Designing a nanobody against a Devosia DUF86 domain-containing protein

The target, a DUF86 domain-containing protein from Devosia: MSDERIASHLDAIYDAASGAPEIIEHLSKAEFLTNRTAKLAAVMTLVIIGEAAARILQQHPEYAASHPEIPWPNIRSMRNRGAHGYDDLNFETVWDTVTNDLPVLAAQTKLLLGEFGGPLPPQIGS

The starting nanobody, numbered sequentially rather than by an antibody scheme: DVQLVESGGGLVQPGGSLRLSCAASESSSNIPNIAWYRQGPGEQRELVAVILSLGFIKYADSVKGRFTISRDNAKNMVYLLMSNLRPEDTAVYYCNRFRDTPWGQGTQVTVSS

In silico complex, binder last:
């Protein structure tokens, strides 16, 4: 039961992180910074990922502690972006997160998902 | 936009330690992807360490096990703790957004007996 719950949260992270480049696929950074729809989609993606990490930390703290290669508390903090200041967000940092961090996170979560008996995931990044 | 300022350099003996600091000039709710680079005398600038916005970390092989990059979100600071320093670590050290091109002034680290 806890393995199924952990895998469910990891799958939510993987699905959101691996899909995030499509939000910006045809945009330069300058175009992203002026595209309200893409900015909203990017922020919501980060909130979704942060909520899933928060659930792993809350419900399965020993699992999170056994995987320190994933920066769980920092990922969790992303869920707050929808609550306190969309208009105050640094969208250059959101761009950097989507373009640099999320591919790494997707690759790491795919490796972790493989430990739950699925097919061996392809390697992405690093 | 966010401006980054390096500090903490100095003269240190071989085997010693220093901590470099990278500060944002303005408060921000999001900390950018930060890299430390260095350029020794007559050498090309090289990547030393990276901490991504979410906290993923990578080190150059030459410093792995001796240097530690870390972030303090409350203070909006990124640090590079340099331990077991060697003369070949002598360089100007720069912090910048990962893969960004405008460079600050850097902070000099000199390792000599």
């Amino acid at each position: 039961m806890s393995d199924e719950r952990i895998a469910s949260h990891l799958d939510a992270i993987y699905d959101a992180a691996s899909g995030a480049p499509e939000i910006i696929e045809h945009l330069s950074k300058a175009e992203f910074l002026t595209n309200r729809t893409a900015k909203l989609a990017a922020v919501m993606t980060l909130v979704i990922i942060g909520e899933a990490a928060a659930r792993i930390l809350q419900q399965h703290p020993e699992y999170a502690a056994s995987h320190p290669e994933i920066p769980w508390p920092n990922i969790r903090s992303m869920r707050n972006r929808g609550a306190h200041g969309y208009d105050d967000l640094n969208f250059e940092t959101v761009w950097d997160t989507v373009t640099n961090d999320l591919p790494v996170l997707a690759a790491q979560t795919k490796l972790l998902l493989g430990e739950f008996g699925g097919p061996l995931p392809p390697q992405i990044g690093s | 936009d966010v401006q980054l300022v390096e500090s903490g350099g100095g003269l240190v003996q071989p085997g010693g330690s220093l901590r470099l600091s990278c500060a944002a000039s303005e408060s921000s709710s999001n900390i950018p992807n930060i890299a430390w680079y260095r350029q020794g005398p007559g050498e090309q600038r090289e990547l030393v360490a990276v901490i991504l916005s979410l906290g993923f970390i990578k080190y150059a092989d030459s410093v792995k096990g001796r240097f530690t990059i870390s972030r303090d979100n409350a203070k909006n600071m990124v640090y590079l703790l340099m331990s077991n320093l060697r003369p070949e670590d002598t360089a100007v050290y720069y912090c910048n957004r990962f893969r960004d091109t405008p460079w600050g002034q850097g902070t000099q680290v000199t390792v000599s007996s």

All structures here are computed, so every effect on binding is a prediction rather than a measurement.

1. Would you expect L54M with R97I to loosen the binder's hold? Prediction: yes, it loosens. In the parent, the best design so far, binder Leu54 rests against target Met78, Thr97 and Asp101, while binder Arg97 forms salt bridges with target Glu92 and Asp96. Isoleucine cannot pair those charges, but the variant has no reliable placement, so either edit could be responsible.

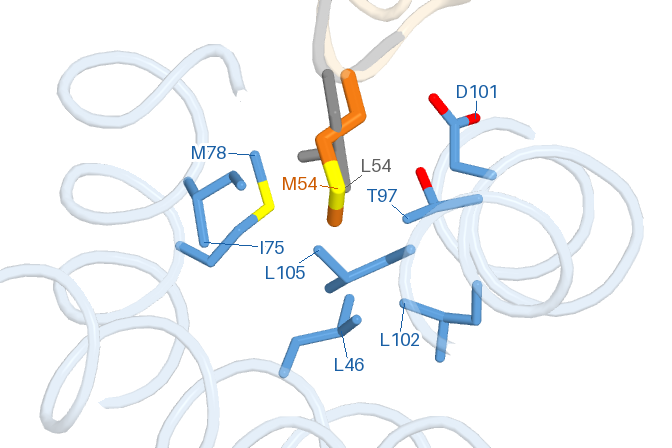
L54M near target Met78, Thr97 and Asp101, with old side chains gray, new ones orange and target residues blue. Each close-up shows one of several predicted models, with close polar atoms joined by dashes; some don't hold up in repeat predictions, and the text doesn't count them.

2. Is the L52V, S53A, F56M variant an upgrade or a downgrade for binding? Prediction: a downgrade. The parent's Leu52 touches target Asp101, its Ser53 hydrogen-bonds to target Thr97, and its Phe56 covers target Pro71, Val104 and Leu105. Trimming side chains and losing the ring may leave this surface poorly filled, though the variant's position is uncertain.

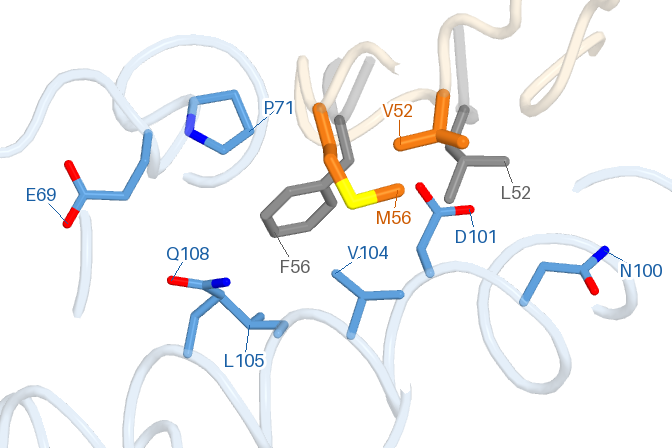
F56M and L52V overlaid on the parent's pose, near target Pro71, Asp101 and Val104.

3. If we swap in S28H, L52Y and F56N, does the binder hold on differently? Prediction: yes, it loses hold. Binder Ser28 only grazes target Asn90, whereas Leu52 and Phe56 sit against the target. Polar asparagine seems a poor substitute for phenylalanine on a hydrophobic patch, but no dependable complex emerges to check this.

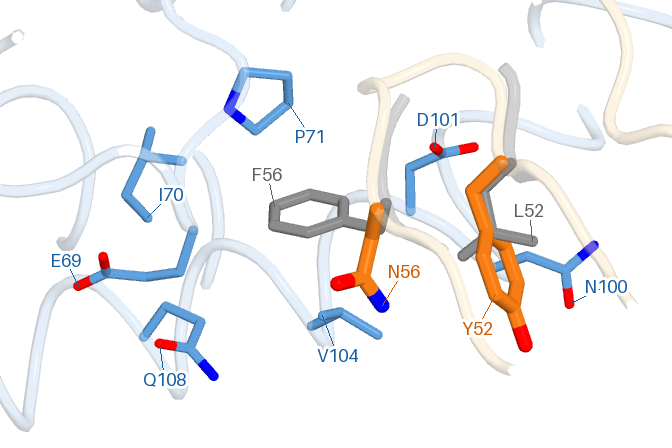
F56N and L52Y overlaid on the parent's pose, near target Pro71, Asp101 and Val104.

4. Would P32R with S53V strengthen the grip? Prediction: yes, it strengthens binding. Binder Pro32 only brushes target Asp96, while the longer Arg32 lies against target Thr93 and hydrogen-bonds to it. Binder Val53 gives up serine's bond to target Thr97 but keeps the backbone bond to Asp101, which binder Phe56 now also touches. The hydroxyl appears dispensable. Both edits carry forward.

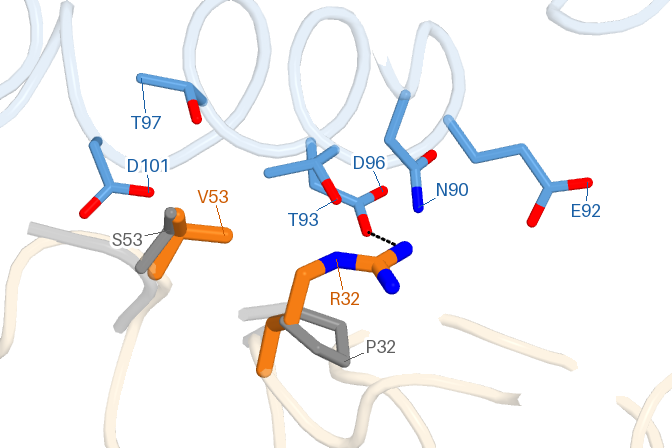
S53V and P32R near target Thr93, Thr97 and Asp101.

5. Does N33W with L52N and R99D make a stronger binder, a weaker one, or no change? Prediction: much weaker, with no settled pose. The parent's Asn33 contacts target Asp96, its Leu52 contacts Asn100 and Asp101, and its Arg99 skims Asn100. Tryptophan may be too bulky, and added negative charge may suit this acidic face poorly.

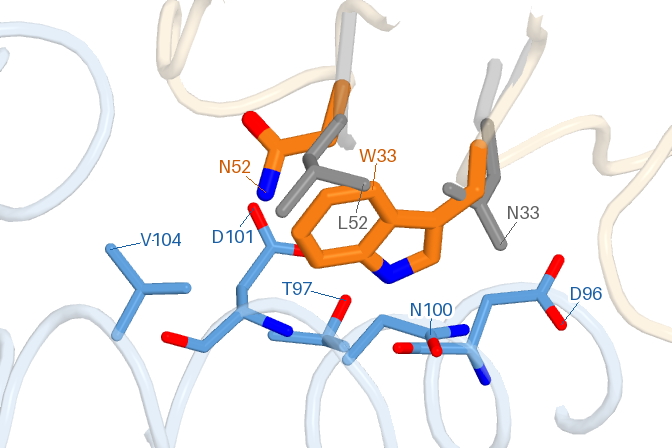
N33W and L52N overlaid on the parent's pose, near target Asp96, Asn100 and Asp101.

6. Should L52F with V53L loosen the hold? Prediction: yes, severely. Both edits enlarge binder residues beside target Asp101, where Leu52 nestles and the Val53 backbone makes a hydrogen bond. Crowding is plausible, although the variant cannot be placed with confidence.

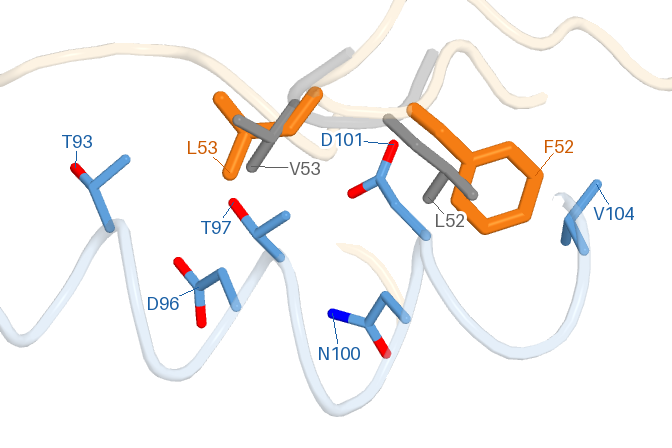
V53L and L52F near target Thr97, Asn100 and Asp101.

7. For binding, is G55T with F98Y an upgrade or a downgrade? Prediction: a steep downgrade, without a trustworthy pose. Binder Gly55 lightly touches target Asn74 and Asp101, and binder Phe98 leans on target Asn100. Glycine permits backbone shapes that threonine resists, so the CDR2 loop may be disturbed.

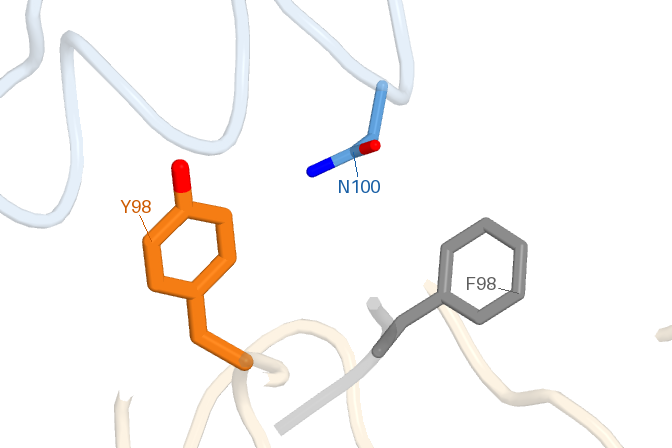
F98Y overlaid on the parent's pose, near target Asn100.

8. With R32S and N33T swapped in, is the hold any different? Prediction: not really. Binder Ser32 loses arginine's bond to target Thr93 and just grazes Asp96. Binder Thr33 trades contact with Asp96 for a hydrogen bond to target Asn100. Loss and gain may cancel, and the parent stays.

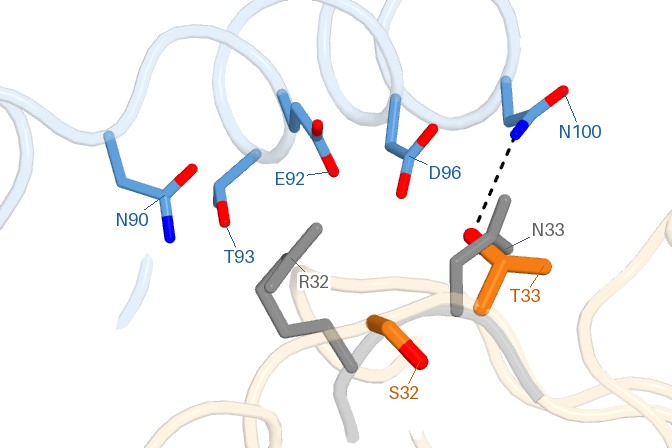
R32S and N33T near target Thr93, Asp96 and Asn100.

9. Would N30L, L52F and L54D strengthen the grip? Prediction: no, they weaken it greatly, leaving the pose unresolved. Binder Asn30 hardly reaches target Asn90, and Leu52 contacts Asn100 and Asp101. Binder Leu54 sits among target Asn74, Met78, Thr97 and Asp101, where aspartate would probably sacrifice hydrophobic contact and face a like charge.

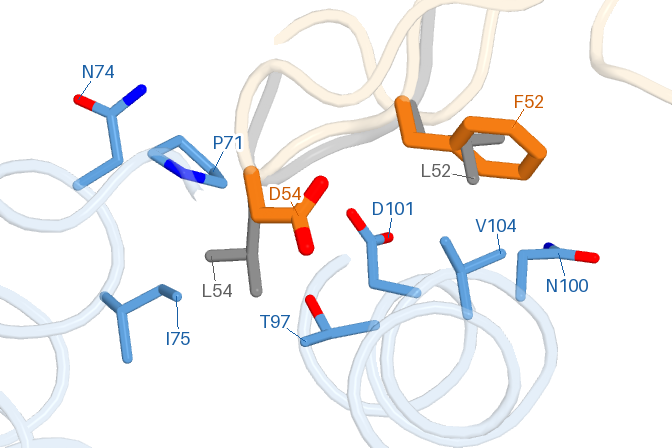
L54D and L52F overlaid on the parent's pose, near target Asn74, Asn100 and Asp101.

10. Sort L52I with L54E and R97S: stronger, weaker or unchanged? Prediction: far weaker, with no credible placement. Binder Arg97 has no consistent contact in this parent, so suspicion falls more on the leucines. Isoleucine changes the shape facing target Asn100, and glutamate again brings negative charge toward target Asp101.

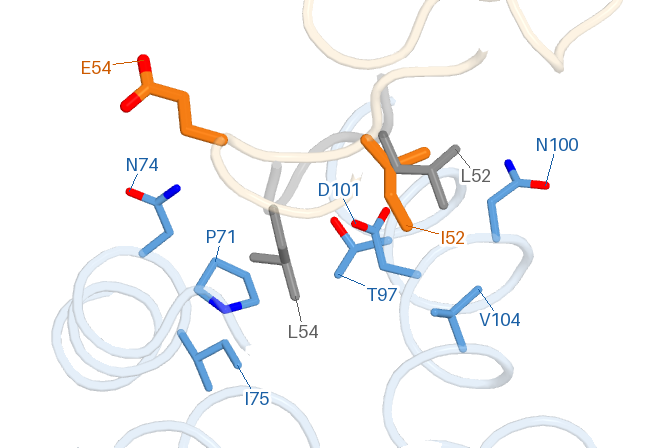
L54E and L52I overlaid on the parent's pose, near target Asn74, Asn100 and Asp101.

11. Would you expect R32K with N33D to loosen the hold? Prediction: yes, sharply. Lysine keeps the charge of binder Arg32 but may not reproduce its bond to target Thr93. Aspartate replaces binder Asn33 beside target Asp96, inviting repulsion. With the pose uncertain, both explanations are tentative.

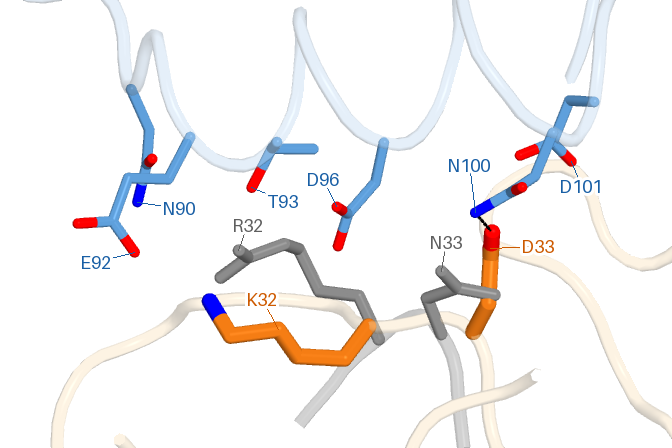
R32K and N33D near target Thr93 and Asp96.

12. Is L54Y with F56W an upgrade or a downgrade? Prediction: a large downgrade in binding, and no firm pose. Binder Leu54 and Phe56 already lie against target Met78 and Val104, respectively. Larger rings may not fit while preserving the Leu54 backbone bonds to target Asn74 and Asp101.

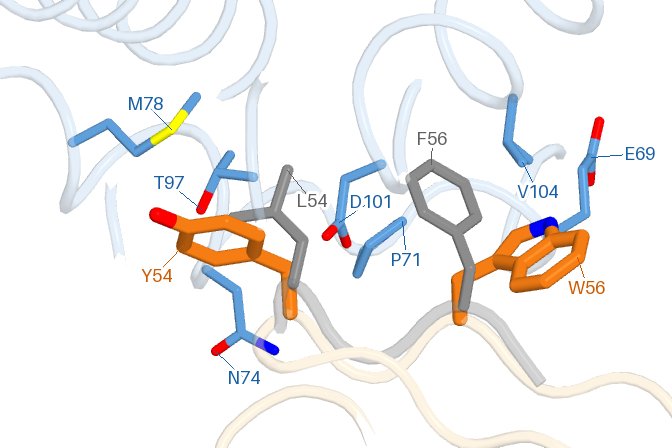
L54Y and F56W overlaid on the parent's pose, near target Asn74, Met78 and Val104.

13. If we swap in N33S and R99K, does the hold change? Prediction: yes, it improves. Binder Ser33 touches target Asp96 more lightly than asparagine does, and Lys99, like arginine, skims target Asn100. Meanwhile binder Arg32 exchanges its bond to target Thr93 for a salt bridge with Glu92, though near the like charge of Lys29. The benefit may therefore be indirect. Both edits carry forward.

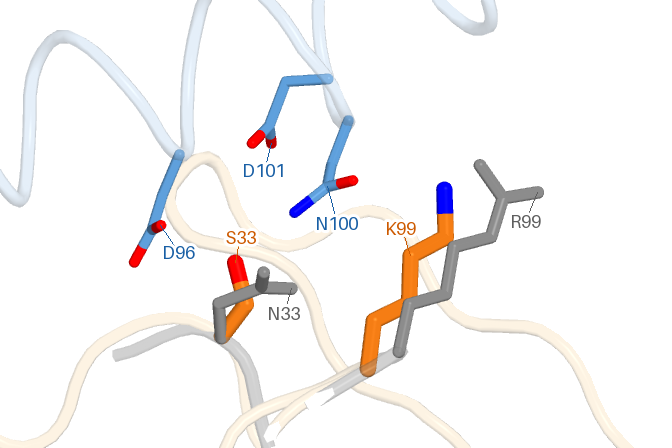
N33S and R99K near target Asp96, Asn100 and Asp101.

14. Would R32L, F98Y and T101G strengthen the grip? Prediction: yes, they strengthen it. Binder Leu32 gives up salt bridges with target Glu92 and Asp96 but escapes the like charge of Lys29. Binder Tyr98 keeps phenylalanine's contact with target Asn100, and binder position 101 has no steady contact either way. Elsewhere, binder Asn30 and Ser33 gain hydrogen bonds to target Asn90 and Asp96, respectively, and Val53 meets Asp96, suggesting a better-seated CDR1 loop. All three edits carry forward. Since F98Y is tolerated here, G55T is the likelier problem in trial 7.

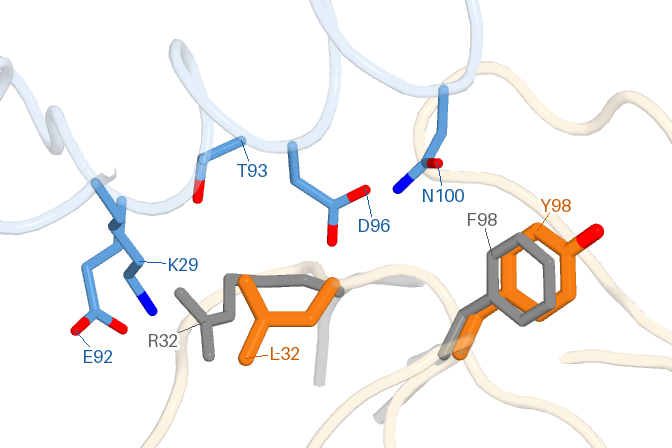
R32L and F98Y near target Lys29, Glu92, Asp96 and Asn100.

15. Which bin takes S33K with L54F and R97F: stronger, weaker or unchanged? Prediction: much weaker. Binder Lys33 replaces serine's hydrogen bonds to target Asp96 with a salt bridge, and Phe54 keeps its backbone bonds while reaching target Ile75 and Leu102. However, binder Phe97 loses the salt bridge to target Glu92, and the Ile31 backbone releases target Thr93. The new contacts apparently cannot repay these losses.

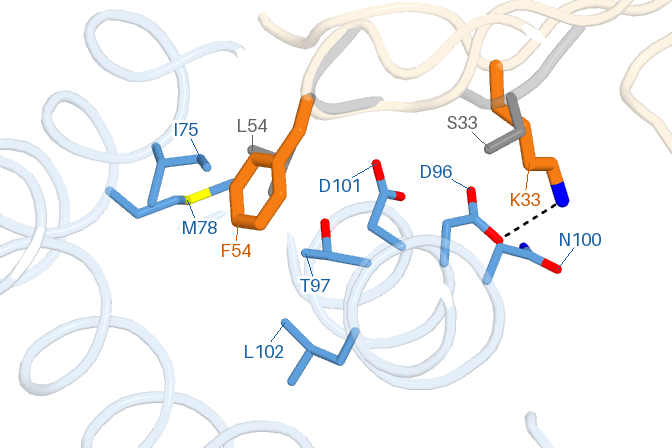
L54F and S33K near target Ile75, Asp96 and Leu102.

16. Should I31N with V53T loosen the hold? Prediction: yes, greatly. Binder Thr53 adds hydrogen bonds to target Thr97 and Asp101. Yet binder Asn31 touches target Thr93 without isoleucine's backbone bond, and Asn30 leaves target Asn90. Anchoring CDR1 may matter more than extra polar contacts in CDR2.

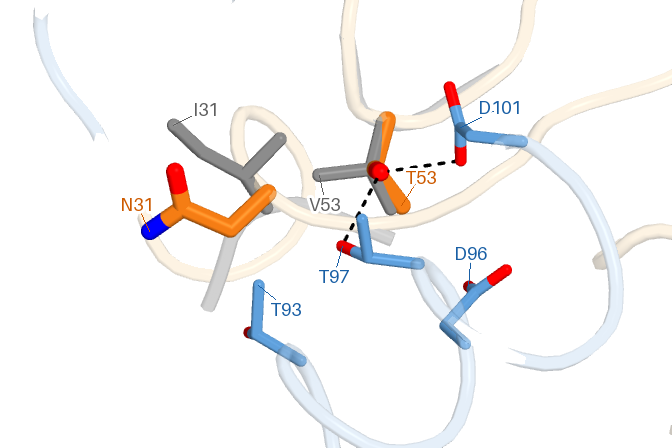
V53T and I31N near target Thr93, Thr97 and Asp101.

17. Is the I31A, L32K, R97F variant an upgrade or a downgrade? Prediction: a downgrade in binding. Binder Ala31 keeps the backbone bond to target Thr93, but Lys32 only brushes target Glu92 and Asp96, forming no salt bridge. Binder Phe97 forfeits arginine's pairing with Glu92, and Asn30 again leaves target Asn90, losses that plausibly explain the decline.

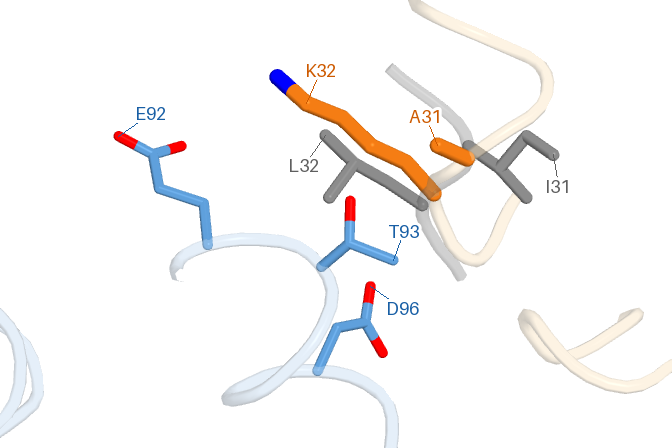
L32K and I31A near target Glu92, Thr93 and Asp96.

The best design comes from trial 14 and differs from the start by P32L, N33S, S53V, F98Y, R99K and T101G. Its interface is modelled with confidence, and its predicted binding is far better than the start's.

Its sequence: DVQLVESGGGLVQPGGSLRLSCAASESSSNILSIAWYRQGPGEQRELVAVILVLGFIKYADSVKGRFTISRDNAKNMVYLLMSNLRPEDTAVYYCNRYKDGPWGQGTQVTVSS

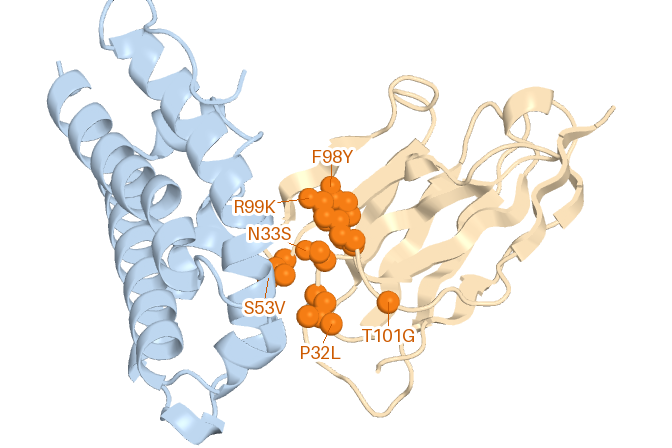
The final complex, with the target pale blue, the binder pale orange and side chains that differ from the start as orange spheres.

Because edits always come in groups, preferences at single positions are inferences. The predictions favor a hydrophobic CDR2 of closely fitting side chains: binder Leu52 against target Asn100 and Asp101, Val53 against Asp96, Leu54 against Met78 and Thr97, and Phe56 over Pro71, Val104 and Leu105. Backbone hydrogen bonds tie this loop to target Asn74 and Asp101, and Gly55 seems worth keeping.

In CDR1, they favor polar Asn30 bonded to target Asn90, the Ile31 backbone bonded to Thr93, and small, polar Ser33 bonded to Asp96. Binder position 32 needs no charge. In CDR3, they favor positive Arg97 near target Glu92 and an aromatic ring at binder position 98 against Asn100.

They disfavor acidic side chains facing target Asp96 or Asp101, larger residues in CDR2, and new contacts that come at the expense of CDR1's hydrogen bonds.